# Substitutions in a nanobody modelled against a putative antidote protein

The starting design is a 123-residue nanobody set against a putative addiction module antidote protein from *Tessaracoccus* sp. MC1627, whose sequence here may represent a single domain. All structures and binding effects are computed, and only experiment could confirm them.

Target sequence: MTTKKTEKSTPFDAADYLDGIDDVPSYLEIALEESAEDPTAVPRALGVIARSQNMSELARRVGMSRDGLYKALSDQGNPTWSTVLKVTNALGLRFTLHAA

Starting design: QVQLVESGGGLVQAGGSLRLSCAASGATSSLVFMTWFRQAPGKEREFVAAVMWRGSGTTYLPSVKGRFTISRDNAKNTVYLQMSSLKPEDTAVYYCGGRLRLGGLGVDDIDYWGQGTQVTVSS

Here is the predicted structure of the unmutated complex.
């Protein structure tokens, strides 16, 4: 039973347990769209992506411990911009900016 | 502004199979997840499966994993639930749900619901 609420949160969040995210750029693009109204959207999305991929290898490429990267990208994390850029680069992604 | 219409429900013997369809119309480009939930008589609506509408990824209620498969056809704006090895406890009204944002997939997180299709599995 995953829909019963005992408090203000869902006891099961299926999005955190997706069996694979093959289109990481699309997932991150959605998070970027949401970030205009939710500044935690991108760090949280990176956390989901990291858990669905090889967390240990990603941590190695970023220069962090596995636990440190996990915490930085958690719901309670506040990663630096440097950390966000290193993670996105390790995932093979680059940001581009466009004038509104 | 998204409308969802389920079809494919019916009566089937235990061990049988059904394929449910959910046709989406309207502003479907903004959908992030398409989901299936079910509600048995006297019970709360429960999550069954989800697929990312933009991107890829699936997840399943543990009790149906291996028996049910969610899939999508974005050209037809349709999501499917292939159910096999059906059991009497799978009897429920099945609802298609659409979510516009990343995040939770609880009942309260779903932005659009279909009207549901009845699945009845006889022993």
């Amino acid at each position: 039973m995953t829909t019963k609420k005992t408090e203000k949160s869902t006891p099961f969040d299926a999005a955190d347990y997706l069996d694979g995210i093959d289109d990481v750029p699309s997932y991150l693009e959605i998070a970027l769209e949401e970030s205009a109204e939710d500044p935690t959207a991108v760090p949280r999305a990176l956390g989901v992506i990291a858990r669905s991929q090889n967390m240990s290898e990603l941590a190695r490429r970023v220069g962090m411990s596995r636990d440190g990267l996990y915490k930085a990208l958690s719901d309670q994390g506040n990663p630096t911009w440097s950390t966000v850029l290193k993670v996105t680069n390790a995932l093979g992604l680059r940001f581009t900016l466009h004038a509104a | 502004q998204v409308q969802l219409v389920e079809s494919g429900g019916g009566l089937v013997q235990a061990g049988g199979s059904l394929r449910l369809s959910c046709a989406a119309s309207g502003a479907t480009s903004s959908l992030v997840f398409m989901t299936w939930f079910r509600q048995a008589p006297g019970k709360e609506r429960e999550f069954v499966a989800a697929v990312m509408w933009r991107g890829s990824g699936t997840t399943y209620l543990p009790s149906v994993k291996g028996r049910f498969t969610i899939s999508r056809d974005n050209a037809k704006n349709t999501v499917y639930l292939q159910m096999s090895s059906l059991k009497p406890e799978d009897t429920a009204v099945y609802y298609c749900g659409g979510r516009l944002r990343l995040g939770g997939l609880g009942v309260d997180d779903i932005d659009y619901w279909g009207q549901g299709t009845q699945v009845t599995v006889s022993s």

Residues are numbered sequentially along each chain, without an antibody scheme. The nanobody's CDR2 runs beside an acidic stretch of the target, with S56 and T58 hydrogen-bonding to its backbone. Binder residues V32, M52, R54 and L102 gather on the target helix carrying Y27 and I30, while F33, F47, T59 and L105 meet the patch around target A14 and L18. Salt bridges join binder R54 to target E33 and binder K65 to target D19.

## Variant 1: S56N and L105F

Binder S56 hydrogen-bonds to the backbone of target D22 and D23, and L105 in CDR3 rests on target A14. The variant scores below the starting design, which remains the running best. In a shifted pose, N56 bonds only to D23 and F105 finds no steady partner; either loss could be responsible.

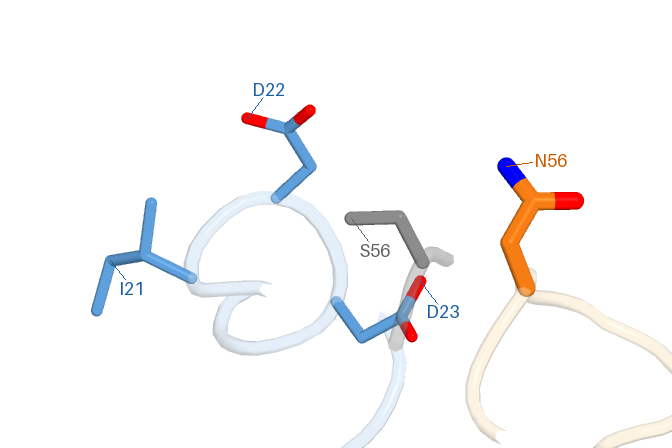
S56N beside target I21, D22 and D23, with the old side chain gray, the new one orange and target residues blue. Each close-up shows one of several predicted models, with close polar atoms joined by dashes; the text goes by what most predictions agree on, which may be fewer bonds.

## Variant 2: G55K and G57E

These CDR2 glycines lightly brush the target, G55 at D23 and S26, and G57 at G20. Predicted binding is much weaker, and the variant cannot be placed reliably. Long, charged side chains may crowd this close approach, and the glutamate could be repelled by nearby target aspartates.

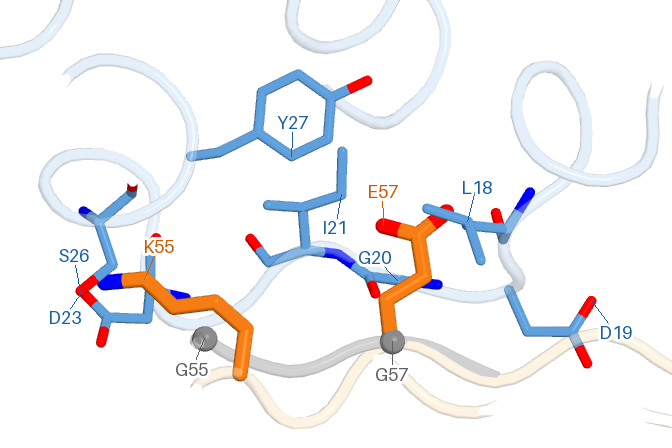
G55K and G57E laid onto the earlier pose, near target G20, D23 and S26.

## Variant 3: S56N and T58W

Binder S56 bonds to target D22 and D23, and T58 pairs backbone to backbone with target D19. This variant scores above the starting design and becomes the running best.

The pose moves, and W58 lies across target D19, G20 and D22, with backbone bonds to D19 and G20. N56 nestles against D22 and hydrogen-bonds to it, while binder Y60 gains a backbone bond to D19. The broad indole may stabilize this strand-like pairing, although the two substitutions are not separated here.

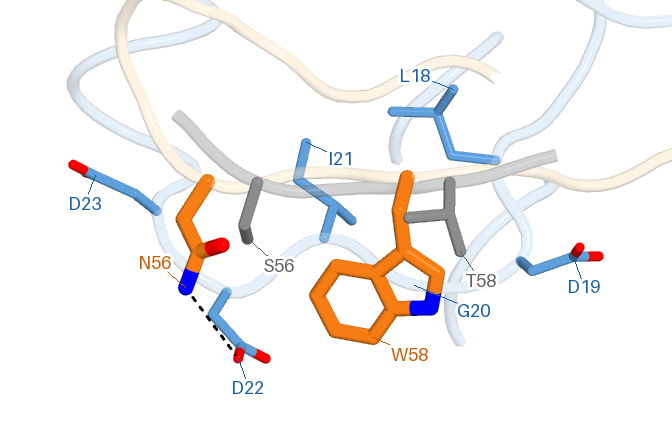
T58W and S56N along target D19, G20 and D22.

## Variant 4: G55H

Binder G55 only grazes target D23 and S26. With histidine, the design scores far below the running best and has no dependable pose. The position may lack room for a bulky side chain or need a backbone shape that glycine adopts easily; either would also fit the G55K variant.

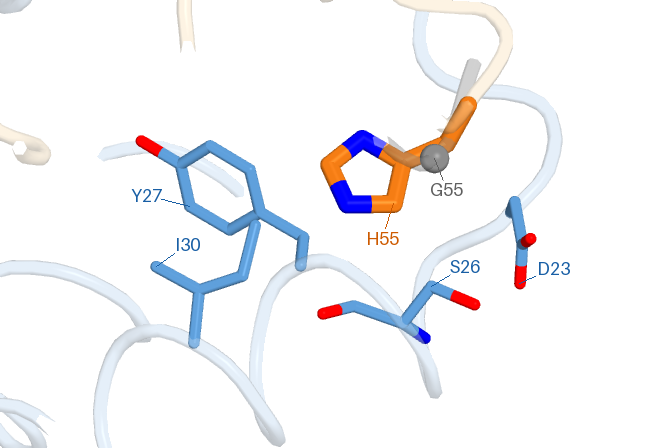
G55H near target D23, S26 and Y27.

## Variant 5: G57A and L105F

In the running best, G57 skims target L18, G20 and I21, and L105 just reaches target A15. Predicted binding is stronger, so both substitutions carry forward.

The pose adjusts, A57 settles against target I21, and binder F33 gains contact with target Y27. A methyl group plausibly fills a small hydrophobic gap. F105 has no steady contact, but its contribution cannot be excluded.

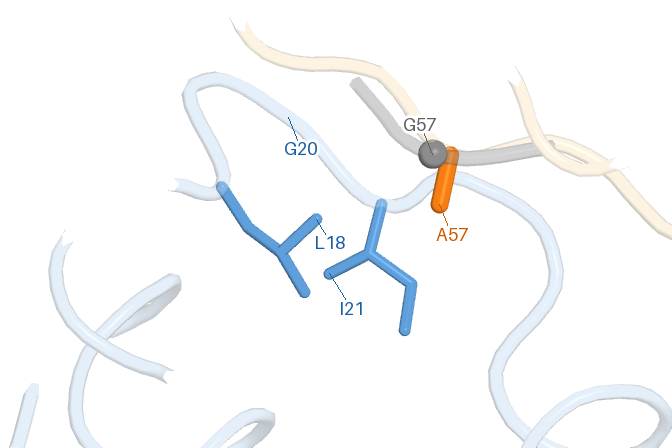
G57A beside target L18, G20 and I21.

## Variant 6: N56S and W58T

These substitutions restore the original residues where N56 bonds to target D22 and D23, and W58 covers target D19, G20 and D22. The result scores far below the running best.

S56 retains a bond to D23, but T58 merely grazes target Y17. The binder shifts, and its F33, R54 and A57 lose hydrophobic contacts. Binder R101 gains a salt bridge to target D38 while nearing the like charge of target R44. The replaced pair appears to hold the wider interface in register.

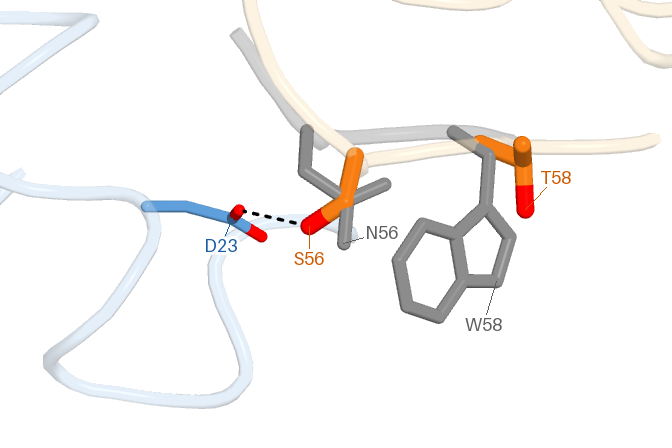
W58T and N56S with target D23, the old binder laid onto the new pose.

## Variant 7: T59I and G104T

Binder T59 leans on target L18, while G104 has no lasting contact. Predicted binding becomes much weaker.

I59 spreads over target F12, A14, Y17 and L18, and T104 brushes target P11 and F12. However, binder F33 leaves target Y27, and N56 loses a bond to target D22. The added bulk may gain local contact at the expense of the surrounding fit.

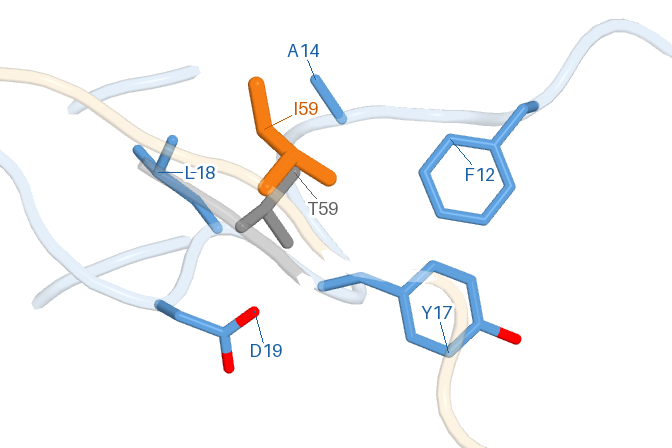
T59I among target F12, A14, Y17 and L18.

## Variant 8: L102D and F105E

Binder L102 sits among target Y27, I30, A31 and E34, with a backbone bond to E34; F105 has no stable partner. The variant scores far below the running best and yields no trustworthy pose. Two new carboxylates probably suit this acidic surface poorly, particularly where one replaces a leucine among nonpolar groups.

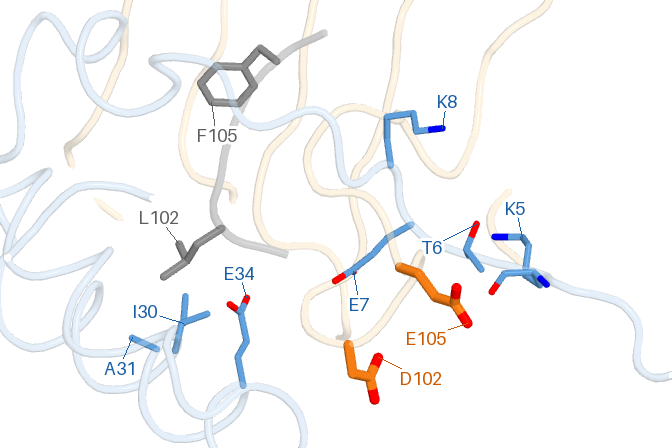
L102D and F105E laid onto the earlier pose, with target I30, A31 and E34 among the residues drawn.

## Variant 9: L102S

Here the leucine against target Y27, I30, A31 and E34 is changed alone. Predicted binding is again much weaker, with no reliable placement. Because serine adds no charge, losing the leucine's hydrophobic bulk seems sufficient to undo the fit.

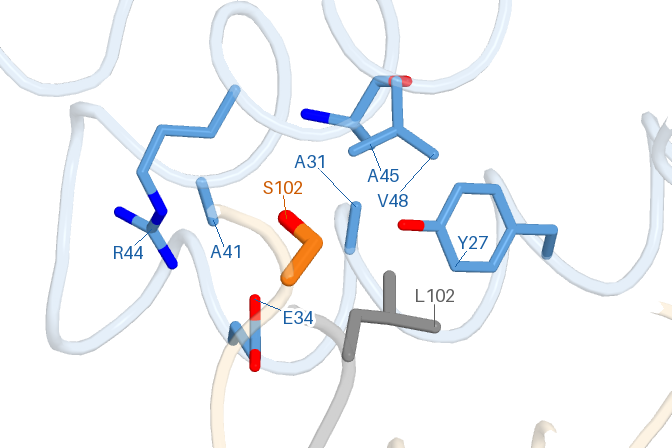
L102S near target Y27, A31 and E34.

## Variant 10: G103R

The neighboring binder residue, G103, makes no steady contact. Arginine scores above the running best and is retained.

R103 forms salt bridges with target D16 and D75 and lies against target R44, while binder T59 regains contact with target A14. The acidic partners apparently outweigh any repulsion from target R44 and R51. In this design, F105 also rests on target A14 and A15.

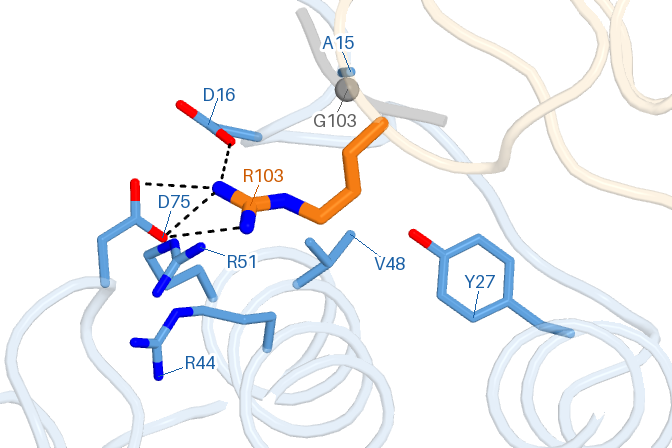
G103R among target D16, R44, R51 and D75.

## Variant 11: W58T

Binder W58 spans target D19, G20 and D22, with backbone bonds to D19 and G20. Returning it alone to threonine makes predicted binding much weaker and leaves the pose unresolved. Threonine can form the same backbone bonds in principle, so the indole probably supplies the packing that keeps them aligned.

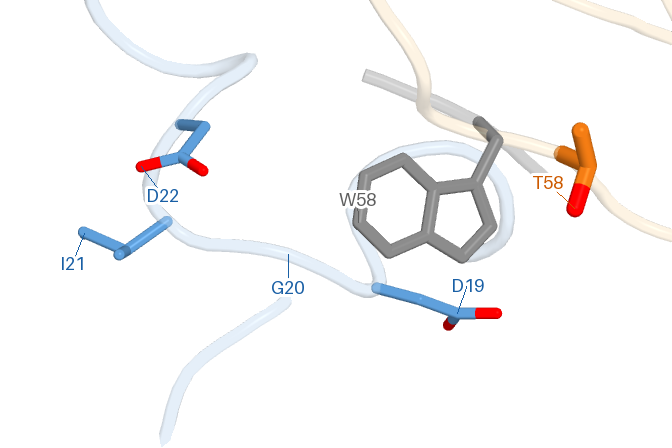
W58T beside target D19, G20 and D22.

## Variant 12: L102F and G104R

Binder L102 occupies its site between target Y27 and E34, and G104 lightly touches target D13 and A15. Together the substitutions score far below the running best.

F102 extends to target A45, and R104 forms a salt bridge with target D13. Yet binder F33, M52 and N56 lose contacts with target Y27, S26 and D23, respectively. One or both larger residues may pry the neighboring loops away.

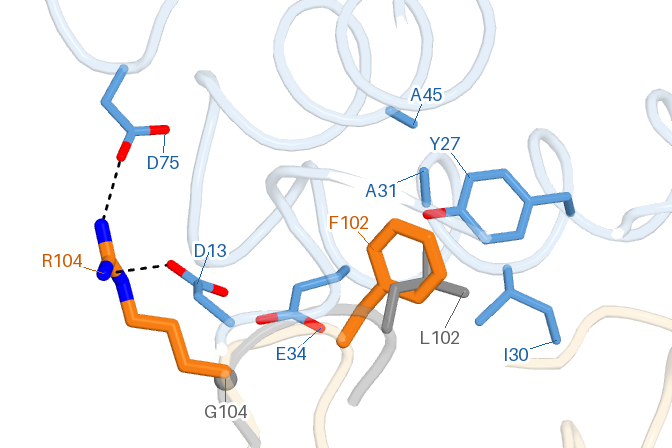
L102F and G104R with target D13, Y27, I30 and A45.

## Variant 13: V32I and D108N

V32 in the binder's CDR1 touches target I30, whereas D108 has no consistent contact. Predicted binding is weaker. I32 still meets I30 and N108 finds no partner, while binder N56 loses its backbone bond to target D23. The contacts at the substituted positions do not explain the decline.

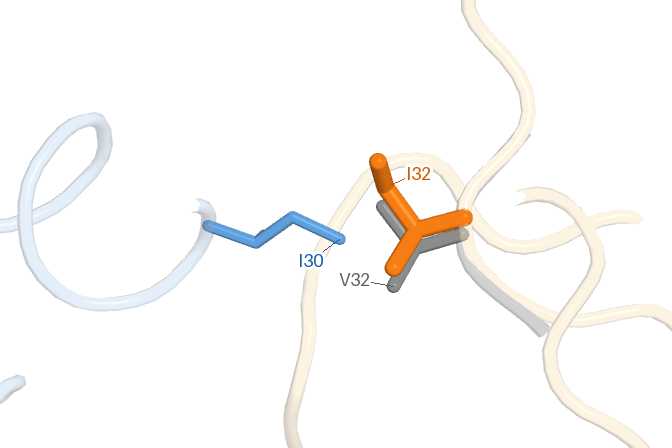
V32I next to target I30.

## Variant 14: W58S and F105W

Binder W58 covers the target strand at D19 and G20, while F105 rests on target A14 and A15 and bonds through its backbone to target D13. The variant scores far below the running best, without a credible pose. Removing the indole at 58 could account for this, as with W58T, leaving the effect of F105W unknown.

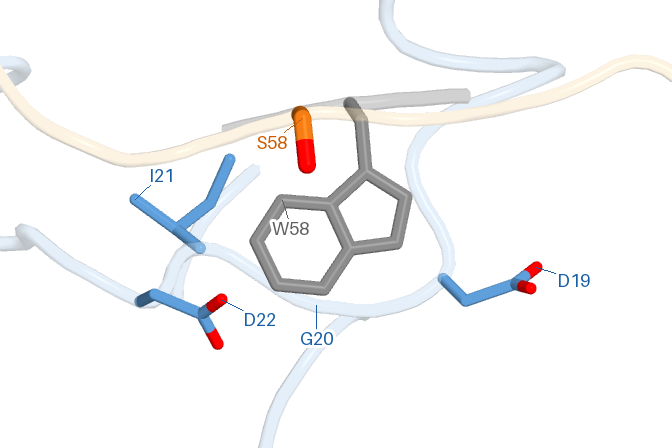
W58S beside target D19, G20 and D22.

## Variant 15: L102F and F105I

Binder L102 contacts the target helix around I30, and F105 meets target D13, A14 and A15. Predicted binding is much weaker.

I105 preserves those contacts and F102 again reaches target A45, but binder V32, F33 and M52 lose contacts along the helix. Similar losses in both L102F variants suggest that the ring is too large, although neither tests it alone.

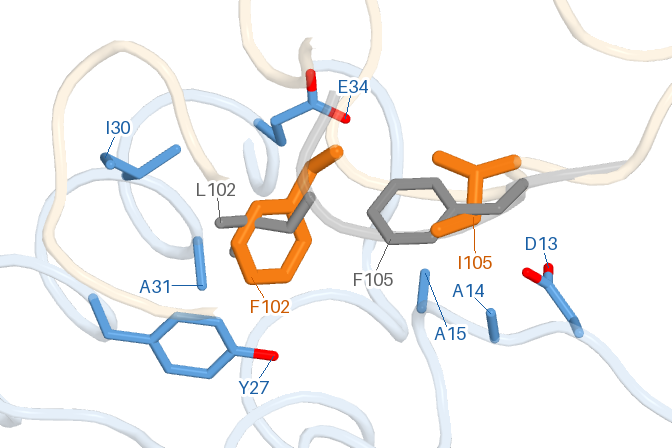
L102F and F105I with target A14, A15, Y27 and I30.

## Variant 16: F33N and T59S

Binder F33 touches target Y27, while T59 lies against target A14 and L18 and bonds to the backbone of target Y17. This pair scores far below the running best.

In the altered pose, N33 has no steady contact and S59 only skims the target. Binder G55 gains a backbone bond to target D23, but M52, N56 and L102 each lose a contact. The smaller, more polar residues probably leave the hydrophobic surface underfilled.

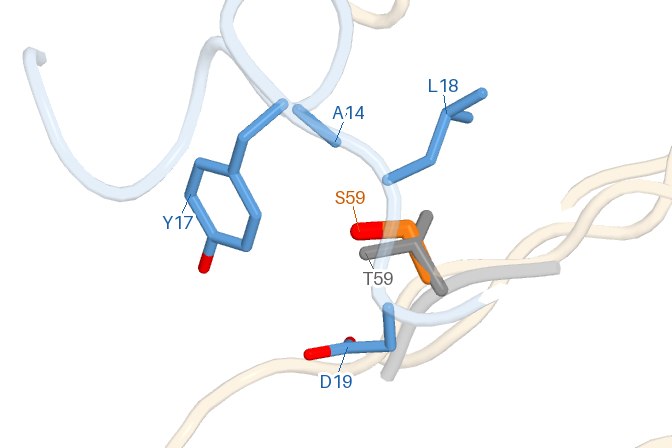
T59S near target A14, Y17 and L18.

## Variant 17: F33W and T59R

The same binder positions, facing target Y27 and the A14 and L18 patch, now receive larger side chains. Predicted binding is much weaker, and no convincing pose emerges. Crowding or burial of the arginine's charge is plausible, but the two substitutions' effects cannot be separated.

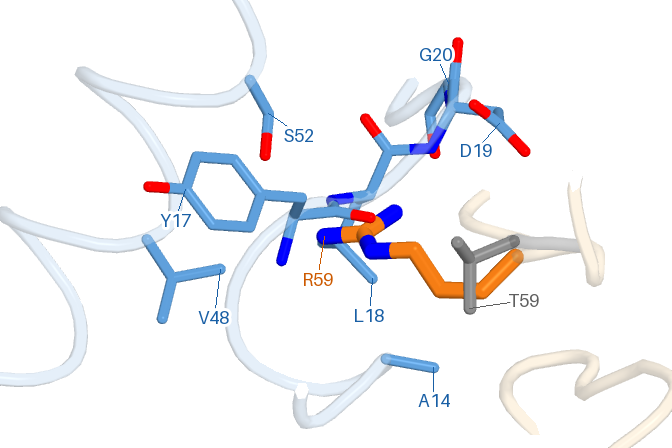
T59R laid onto the earlier pose, near target A14, Y17 and L18.

## Variant 18: R54Q and L102Q

Binder R54 lies on target I30 and forms a salt bridge with target E33, on the helix that L102 also contacts. The variant scores far below the running best.

Q54 only brushes target S26. Q102 still meets target Y27 and I30 and bonds to Y27 and E34, but no longer packs against A31 or E34. Binder R101 also loses contact with target E34, and R103 with target D16. Glutamine's hydrogen bonds seem a poor exchange for the lost salt bridges and nonpolar contact.

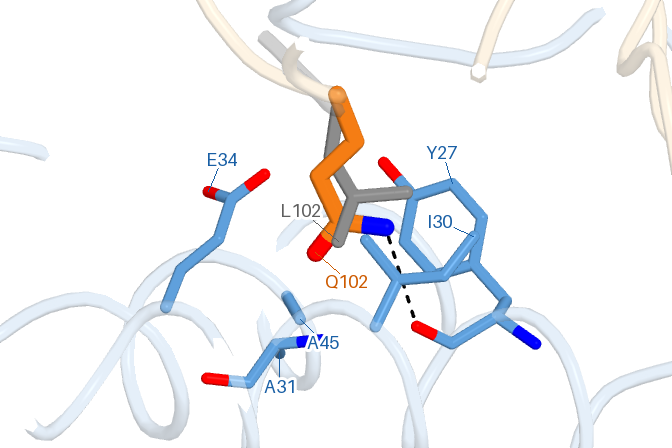
L102Q among target Y27, I30, A31 and E34.

## What the target wants from a binder

The best design overall is variant 10, carrying S56N, G57A, T58W, G103R and L105F. It scores far above the starting design, with a moderately confident predicted interface.

Final design: QVQLVESGGGLVQAGGSLRLSCAASGATSSLVFMTWFRQAPGKEREFVAAVMWRGNAWTYLPSVKGRFTISRDNAKNTVYLQMSSLKPEDTAVYYCGGRLRLRGFGVDDIDYWGQGTQVTVSS

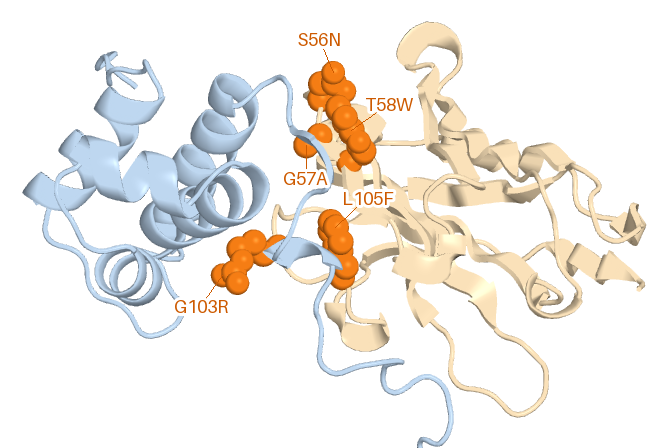
The final complex, with the target pale blue, the binder pale orange and side chains that differ from the start as orange spheres.

The predictions favor a CDR2 paired closely with the target backbone from D19 to D23, with tryptophan at binder position 58 and glycine at 55. Asparagine at 56 and alanine at 57 fit this arrangement, though neither is tested alone. In CDR3, they favor leucine at 102 against target Y27, I30 and A31, and arginine at 103 within reach of target D16 and D75. Evidence for keeping binder F33, R54, T59, G104 and F105 is less direct, coming only from paired substitutions.

The predictions disfavor bulk at 55, small residues at 58, polar or larger residues at 102, and new acidic side chains near the target's carboxylates. Additional local contacts appear to help only when the rest of the interface stays seated.